# Tuning a helical minibinder against a plant NAC alpha-like protein

The target is a land plant protein, annotated as a nascent polypeptide-associated complex subunit alpha-like protein with a UBA domain: MEGGGGGEEGMIESREDSKDLQQQSKALDKLTDHVEDRQLDSTRVQEAMASISAAKEADLNAMRLREKELAAVKINAAEVDIIAIELELDKKVAERTLREHKGDAVAAIRYLLR

The starting design is a 73-residue minibinder: MSVEALRRARKTMSIREAWRLQRAIKRYGPGNMSDDVRELLREMADMMADMLLARLAEHERREGRAGRRSRRQ

In silico complex, binder last:
């Protein structure tokens, strides 16, 4: 019987699907090594892309939370207008600066003038 | 212009004039500013903050008086 018996192709496919994979042989380990080289390259790319996607999602969620927190900060619209006019800033910039400083005009003005 | 001349001019500057001068000093001044120039910039920032805060306080008082008493005649 030439190598036919060693061709438990189930080994290759059995990894995943029908695998009666409960074999414990070191030969399994060696076969896994060959498949793993090619799958590891593809898996490393997939894992890297998933990690990037997860980090991007986490960043987006953090930005949404921060924006929600900033939007809840009480500010005086007249202070936004006066700061924007006098320092020649976009109103959105002046407003955000006030929100980032908890509505404290002294702190916001000091930051802008640093 | 010397730092002392700038300190005198600062007493009559508007907020916008002081802001523009501060930015010009930071942008076009020497990279390693002297302590005198750094102190002048701090003094200008303090003045501008005081003037801005005074403007905000006056605006709040006008809003609170709107529709109540006559203003200065």
């Amino acid at each position: 019987m030439e190598g036919g018996g060693g061709g438990e192709e189930g080994m290759i496919e059995s990894r995943e699907d029908s695998k009666d994979l409960q074999q414990q042989s070191k030969a399994l380990d060696k076969l896994t090594d060959h498949v793993e080289d090619r799958q590891l390259d593809s898996t490393r790319v997939q894992e890297a892309m998933a990690s990037i996607s997860a980090a991007k999602e986490a960043d987006l969620n953090a930005m949404r939370l921060r924006e929600k927190e900033l939007a809840a900060v009480k500010i005086n619209a007249a202070e936004v207008d006066i700061i924007a006019i006098e320092l020649e800033l976009d109103k959105k910039v002046a407003e955000r600066t006030l929100r980032e400083h908890k509505g404290d005009a002294v702190a916001a003005i000091r930051y802008l003038l640093r | 212009m010397s730092v002392e001349a700038l300190r005198r001019a600062r007493k009559t500057m508007s907020i916008r004039e002081a802001w523009r001068l501060q930015r010009a000093i930071k942008r076009y001044g020497p990279g390693n500013m002297s302590d005198d120039v750094r102190e002048l910039l701090r003094e200008m920032a303090d003045m501008m903050a005081d003037m801005l805060l005074a403007r905000l306080a006056e605006h709040e008082r006008r809003e609170g008086r709107a529709g109540r008493r006559s203003r200065r005649q």

The site is a mostly helical patch near the target's C-terminus. It offers hydrophobic side chains (Ile82, Ile83, Ile85, Leu87, Val106, Ile109, Leu113), acidic ones (Glu79, Glu86, Glu88) and basic ones (Arg110, Arg114).

All structures here, and all calls on whether binding rises, falls or holds, are computed rather than measured. Each design is built on and compared with the best so far, called the reference. At first that is the starting design, which the modelling cannot place on the target with confidence.

## Arg16→Glu

The predicted consequence of Arg16→Glu is weaker binding. This reverses a charge on the binder's second helix, which may be unwelcome near an acidic site. Neither version has a reliable pose, so there are no contacts to check that idea against.

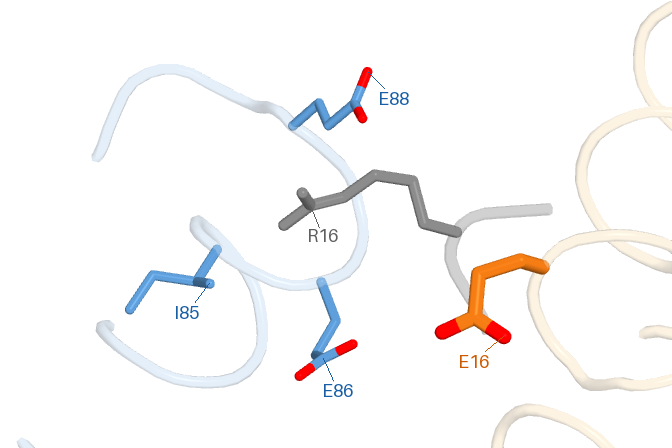
Arg16→Glu with target Ile85, Glu86 and Glu88; in the close-ups, the old side chain is gray, the new one orange and the target's residues blue. Dashes in these pictures mark polar contacts in a single prediction; the text counts only contacts that most of the models share.

## Leu52→Thr

Binding-wise, the Leu52→Thr variant is predicted to be impaired. Threonine is smaller, more polar and less suited to a helix than the leucine it replaces in the binder's third helix. The pose remains uncertain, leaving the cause open.

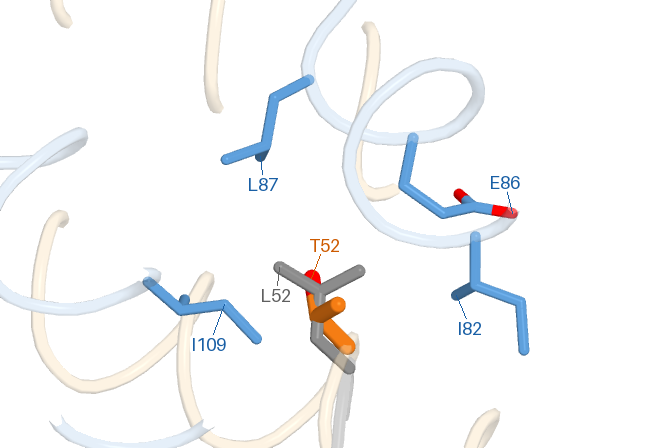
Leu52→Thr with target Ile82, Glu86, Leu87 and Ile109.

## Arg16→Tyr

Arg16→Tyr is worth a look, because it lowers predicted binding. Again there is no dependable pose. Both replacements for binder Arg16 remove a positive charge, a tentative hint that the charge matters.

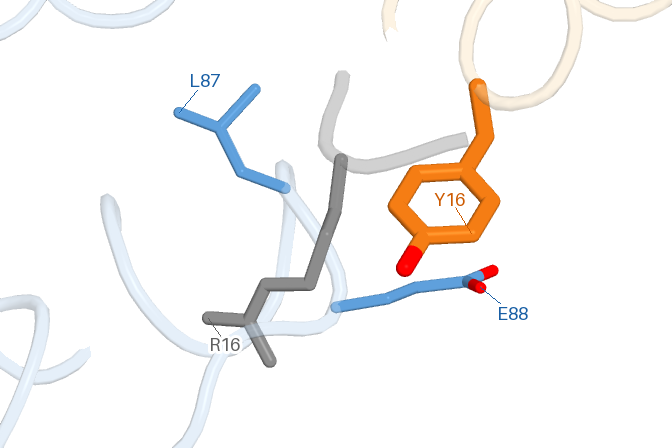
Arg16→Tyr with target Leu87 and Glu88, the old binder laid onto the new pose.

## Met48→Ile

Met48→Ile brings a large gain in predicted binding. The binder now settles into a defined pose, with Ile48 of its third helix resting against target Leu113. Isoleucine is more compact and less flexible than methionine, and may make a better-fitting hydrophobic partner for that leucine. This design becomes the reference.

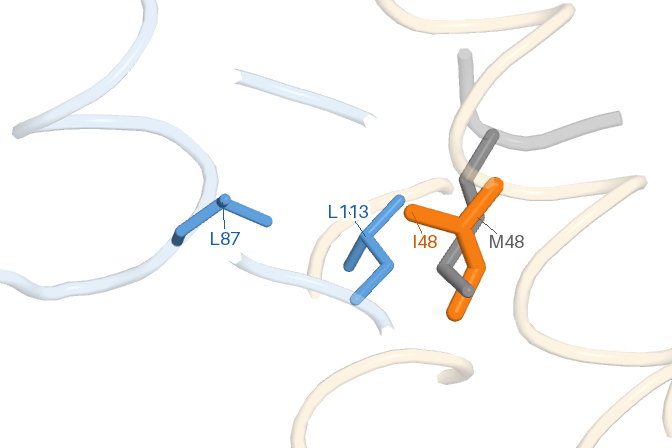
Met48→Ile with target Leu87 and Leu113.

## Ala49→Ile

In terms of binding, the Ala49→Ile variant is predicted to be far worse. Binder Ala49 only grazes target Ile109, Arg110 and Leu113, whereas isoleucine presses against Ile109 and Arg110.

The rest of the interface shifts. Binder Gln22 gains contact with target Leu113, but binder Arg20 loses its packing against target Glu88, and binder Leu53 comes away from target Ile109. A lightly touching alanine can look like a gap to fill, yet here the extra bulk seems to wedge other contacts apart.

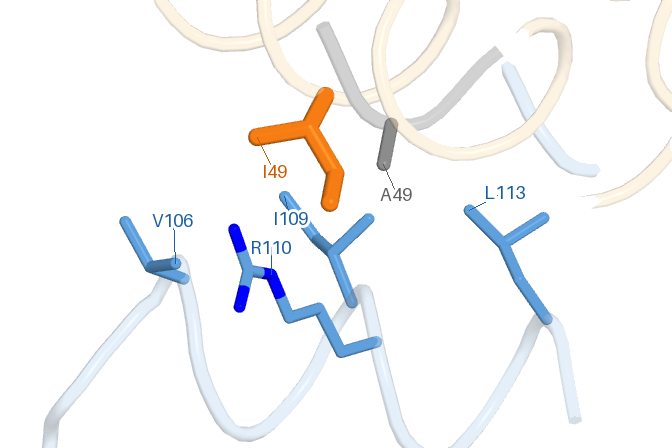
Ala49→Ile with target Val106, Ile109, Arg110 and Leu113.

## Arg16→Asn

Arg16→Asn merits attention for weakening predicted binding. In the reference, binder Arg16 forms a salt bridge with target Glu86 and lies against target Glu88. Asparagine trades these for a hydrogen bond to the Glu86 backbone. A short, neutral side chain is apparently a poor substitute for a long, positive one between these glutamates.

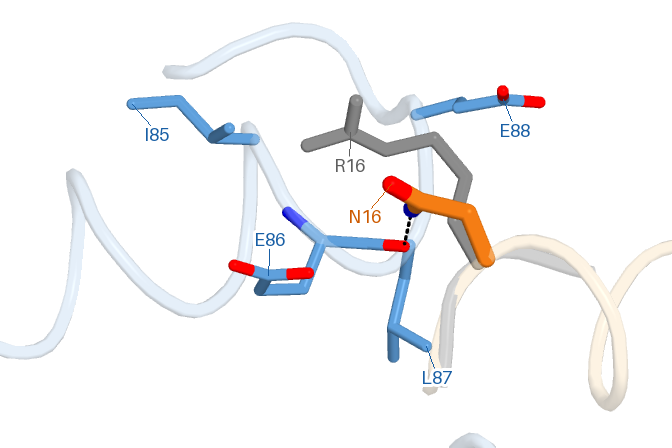
Arg16→Asn with target Ile85, Glu86, Leu87 and Glu88.

## Leu52→Ile

The consequence of Leu52→Ile is a sharp drop in predicted binding. Binder Leu52 nestles against target Glu86, Leu87 and Ile109, and with isoleucine the pose becomes unreliable. The two side chains are equal in size and similarly hydrophobic, so shape is the likely issue: isoleucine branches closer to the backbone.

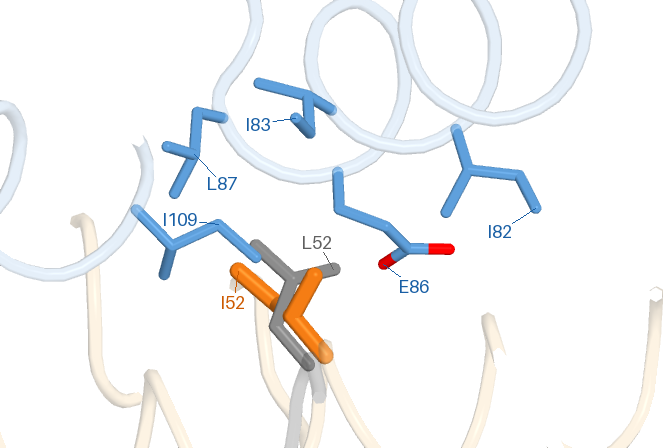
Leu52→Ile with target Ile82, Ile83, Glu86, Leu87 and Ile109.

## Arg20→Lys

For binding, the Arg20→Lys variant is expected to be severely impaired. Arg20, on the binder's second helix, lies along target Glu88 and makes a salt bridge with it. Lysine keeps the charge, but the complex loses its defined pose. Arginine's longer reach and its flat guanidinium group, able to donate several hydrogen bonds, may be what this pairing needs.

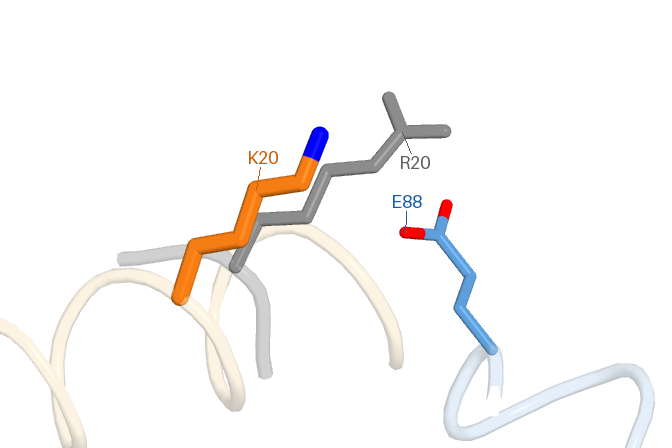
Arg20→Lys with target Glu88.

## Glu63→Arg

Glu63→Arg is worth a look, because it leaves predicted binding about where it was. Glu63, far along the binder's third helix, has no consistent contact with the target, and arginine merely brushes target Asn76 and Ala78. The position seems too peripheral for a charge reversal to matter much. The mutation is not kept.

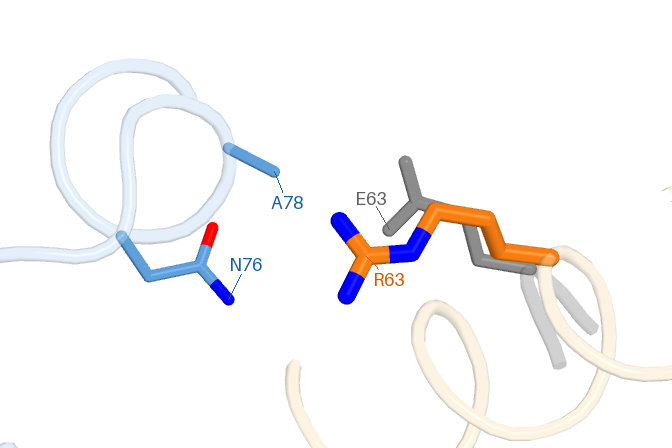
Glu63→Arg with target Asn76 and Ala78.

## Arg16→Glu on the Ile48 reference

With Ile48 in place, Arg16→Glu results in much weaker predicted binding. The salt bridge to target Glu86 and the contact with target Glu88 disappear, along with any trustworthy pose. Asparagine only removed the positive charge, while glutamate puts a negative one beside the target's acids. Repulsion would explain the larger penalty.

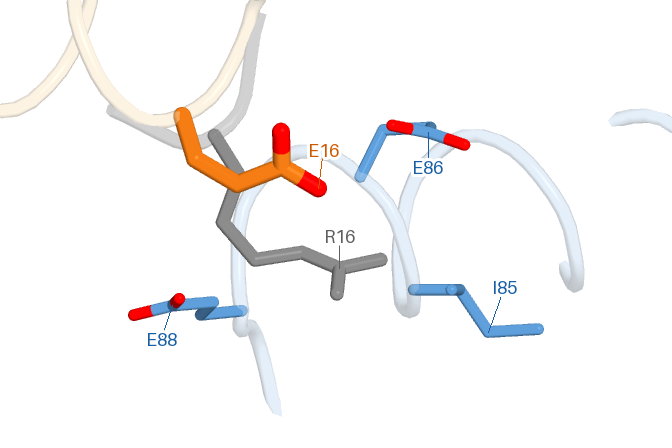
Arg16→Glu with target Ile85, Glu86 and Glu88.

## Leu52→Phe

Binding-wise, the Leu52→Phe variant is predicted to be heavily impaired. Leucine's contacts with target Glu86, Leu87 and Ile109 give way to an uncertain pose. Phenylalanine is amply hydrophobic, but its rigid ring is probably too bulky for this spot.

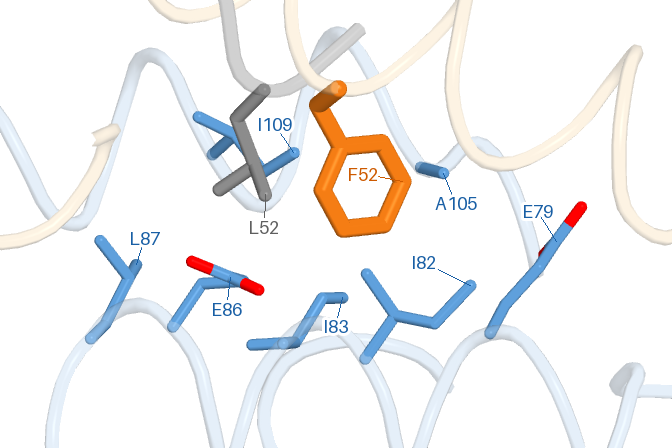
Leu52→Phe with target Glu79, Ile82, Ile83, Glu86, Leu87, Ala105 and Ile109.

## Trp19→Asn + Ala49→Val

Trp19→Asn + Ala49→Val is notable for a large loss of predicted binding. In the reference, Trp19 on the binder's second helix covers target Leu87 and Leu113 and hydrogen-bonds to the Leu87 backbone. Binder Ala49 just skims target Ile109, Arg110 and Leu113.

The double mutant has no convincing pose. Asparagine gives up the ring, and valine adds branched bulk where isoleucine already fared badly. Either mutation, or both, could be responsible.

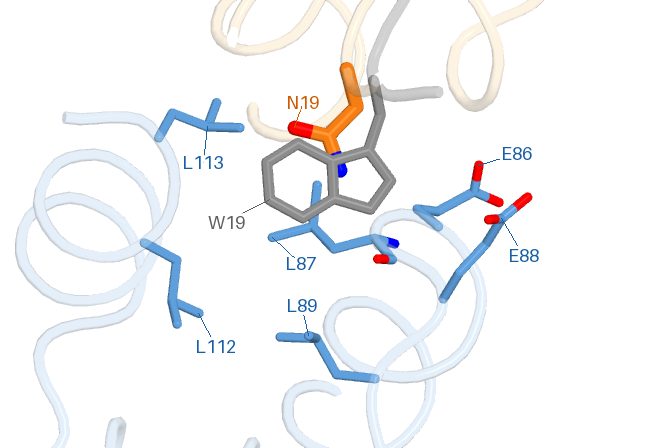
Trp19→Asn with target Glu86, Leu87, Glu88, Leu89, Leu112 and Leu113.

## Leu56→Met

The predicted consequence of Leu56→Met is stronger binding. Leu56, on the binder's third helix, touches target Glu79 and Ile82. Methionine keeps those contacts and extends to target Ile83, Ala105 and Ile109, while binder Arg16 gains a hydrogen bond to the backbone of target Ile85.

A long, unbranched side chain seems able to reach hydrophobic surface that leucine misses. The flexibility that was dispensable at binder position 48 appears useful here. This design, carrying Ile48 and Met56, becomes the reference.

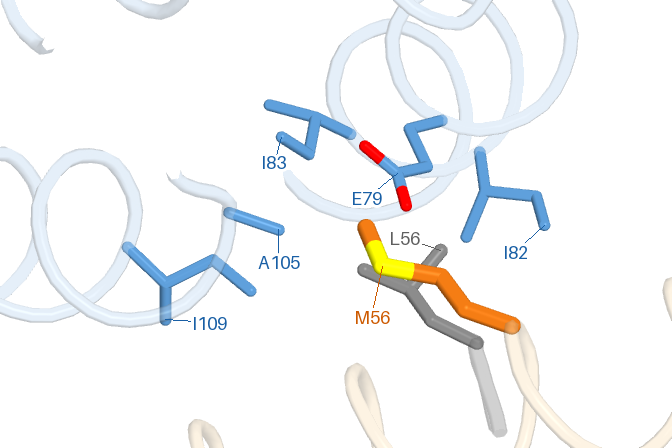
Leu56→Met with target Glu79, Ile82, Ile83, Ala105 and Ile109.

## Leu52→Asn

On binding, the Leu52→Asn variant is predicted to fall far short. The contacts with target Glu86, Leu87 and Ile109 are lost, and the binder can no longer be placed reliably. Asparagine branches much as leucine does, but its polar amide is probably costly to bury against Leu87 and Ile109.

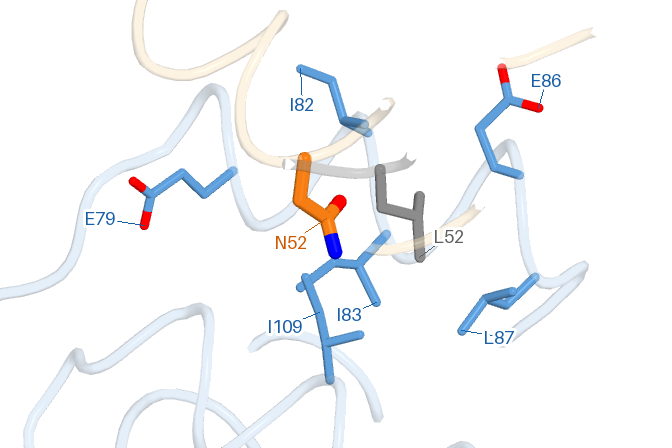
Leu52→Asn with target Glu79, Ile82, Ile83, Glu86, Leu87 and Ile109, the variant laid onto the earlier design's pose.

## Trp19→His + Ala45→Ser

Trp19→His + Ala45→Ser is worth a look, because it improves predicted binding. Binder His19 stays against target Leu87, though it lacks tryptophan's backbone hydrogen bond and its contact with target Leu113. On the binder's third helix, Ala45 simply rested against Leu113, whereas Ser45 hydrogen-bonds to that residue's backbone.

Backbone groups near the end of a helix often lack partners, which could suit a small hydroxyl, and the histidine ring may preserve enough packing. Neither mutation is tried alone, so the gain belongs to the pair. Both join Ile48 and Met56 in the new reference.

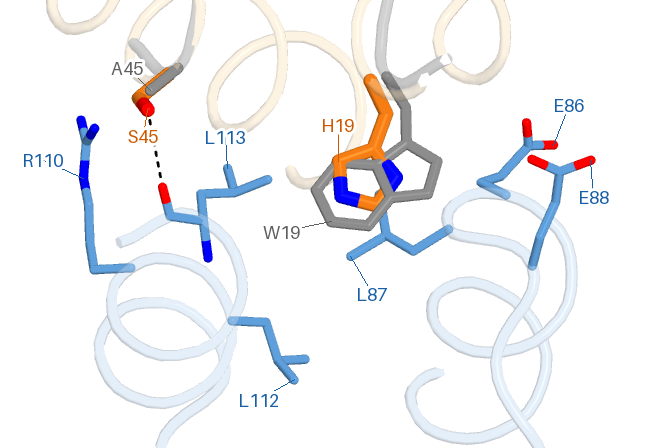
Trp19→His + Ala45→Ser with target Glu86, Leu87, Glu88, Arg110, Leu112 and Leu113.

## Leu52→Phe on the His19, Ser45, Ile48, Met56 reference

On this reference, Leu52→Phe leads to much weaker predicted binding. This time a pose survives. The ring keeps leucine's contacts with target Glu86, Leu87 and Ile109 and adds Ile82 and Ile83, and binder His19 reaches target Leu113.

However, binder Ser45 loses its hydrogen bond to the target, and binder Leu53 and Met56 both lose touch with target Ile109. The ring appears to win its own contacts by displacing those of its neighbors.

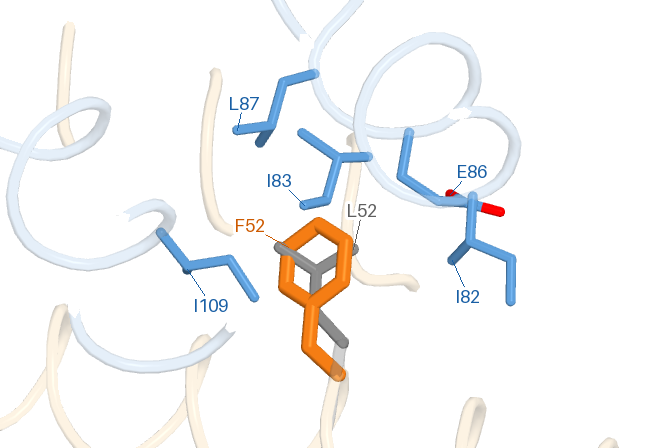
Leu52→Phe with target Ile82, Ile83, Glu86, Leu87 and Ile109.

## Asp46→Gln + Ile48→Tyr

Binding-wise, the Asp46→Gln + Ile48→Tyr variant is predicted to be greatly impaired. In the reference, binder Asp46 forms a salt bridge with target Arg110, and binder Ile48 sits against target Leu113. The variant has no reliable pose. Glutamine removes the charge and tyrosine may crowd Leu113, but their effects cannot be separated.

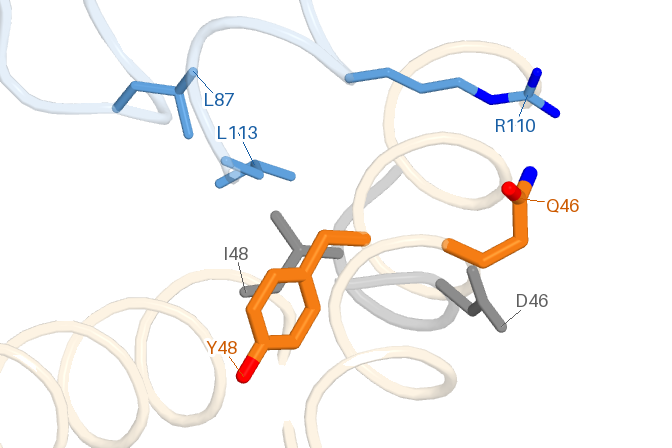
Asp46→Gln + Ile48→Tyr with target Leu87, Arg110 and Leu113.

## The final design

The best design carries Trp19→His + Ala45→Ser + Ile48 in place of Met48 + Met56 in place of Leu56. It has a confidently modelled interface and is predicted to bind far better than the starting design.

Its sequence is: MSVEALRRARKTMSIREAHRLQRAIKRYGPGNMSDDVRELLREMSDMIADMLLARMAEHERREGRAGRRSRRQ

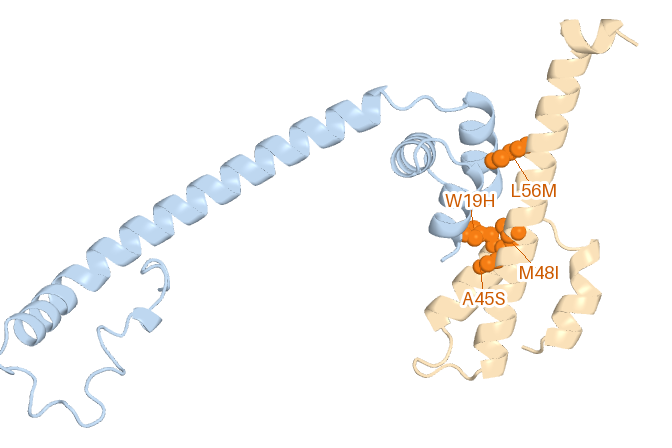
The whole final complex, with the target pale blue, the binder pale orange and the side chains that differ from the start as orange spheres.

## What this target wants from a binder

The predictions favor closely fitted hydrophobic side chains along the binder's third helix. Compact Ile48 meets target Leu113, Leu52 lies against target Leu87 and Ile109, and flexible Met56 reaches toward target Ile83 and Ala105. Binder Leu53 adds contact with target Val106 and Ile109.

Around that core, they favor arginines at binder positions 16 and 20, facing the target's acidic Glu86 and Glu88. Binder His19 against target Leu87 and Ser45 at the target Leu113 backbone are favored as a pair. The final model also has salt bridges from binder Asp46 to target Arg110 and from binder Arg55 to target Glu86, and hydrogen bonds from binder Lys26 to the backbone of target Leu113 and Arg114. None of these three binder residues is tested alone.

On the binder, the predictions argue against added bulk at position 49, loss of the positive charge at 16 and even lysine at 20. They also disfavor every replacement tried for Leu52, whether polar, aromatic or just differently branched. Extra contacts at one position seem to help only when the neighboring residues can keep theirs.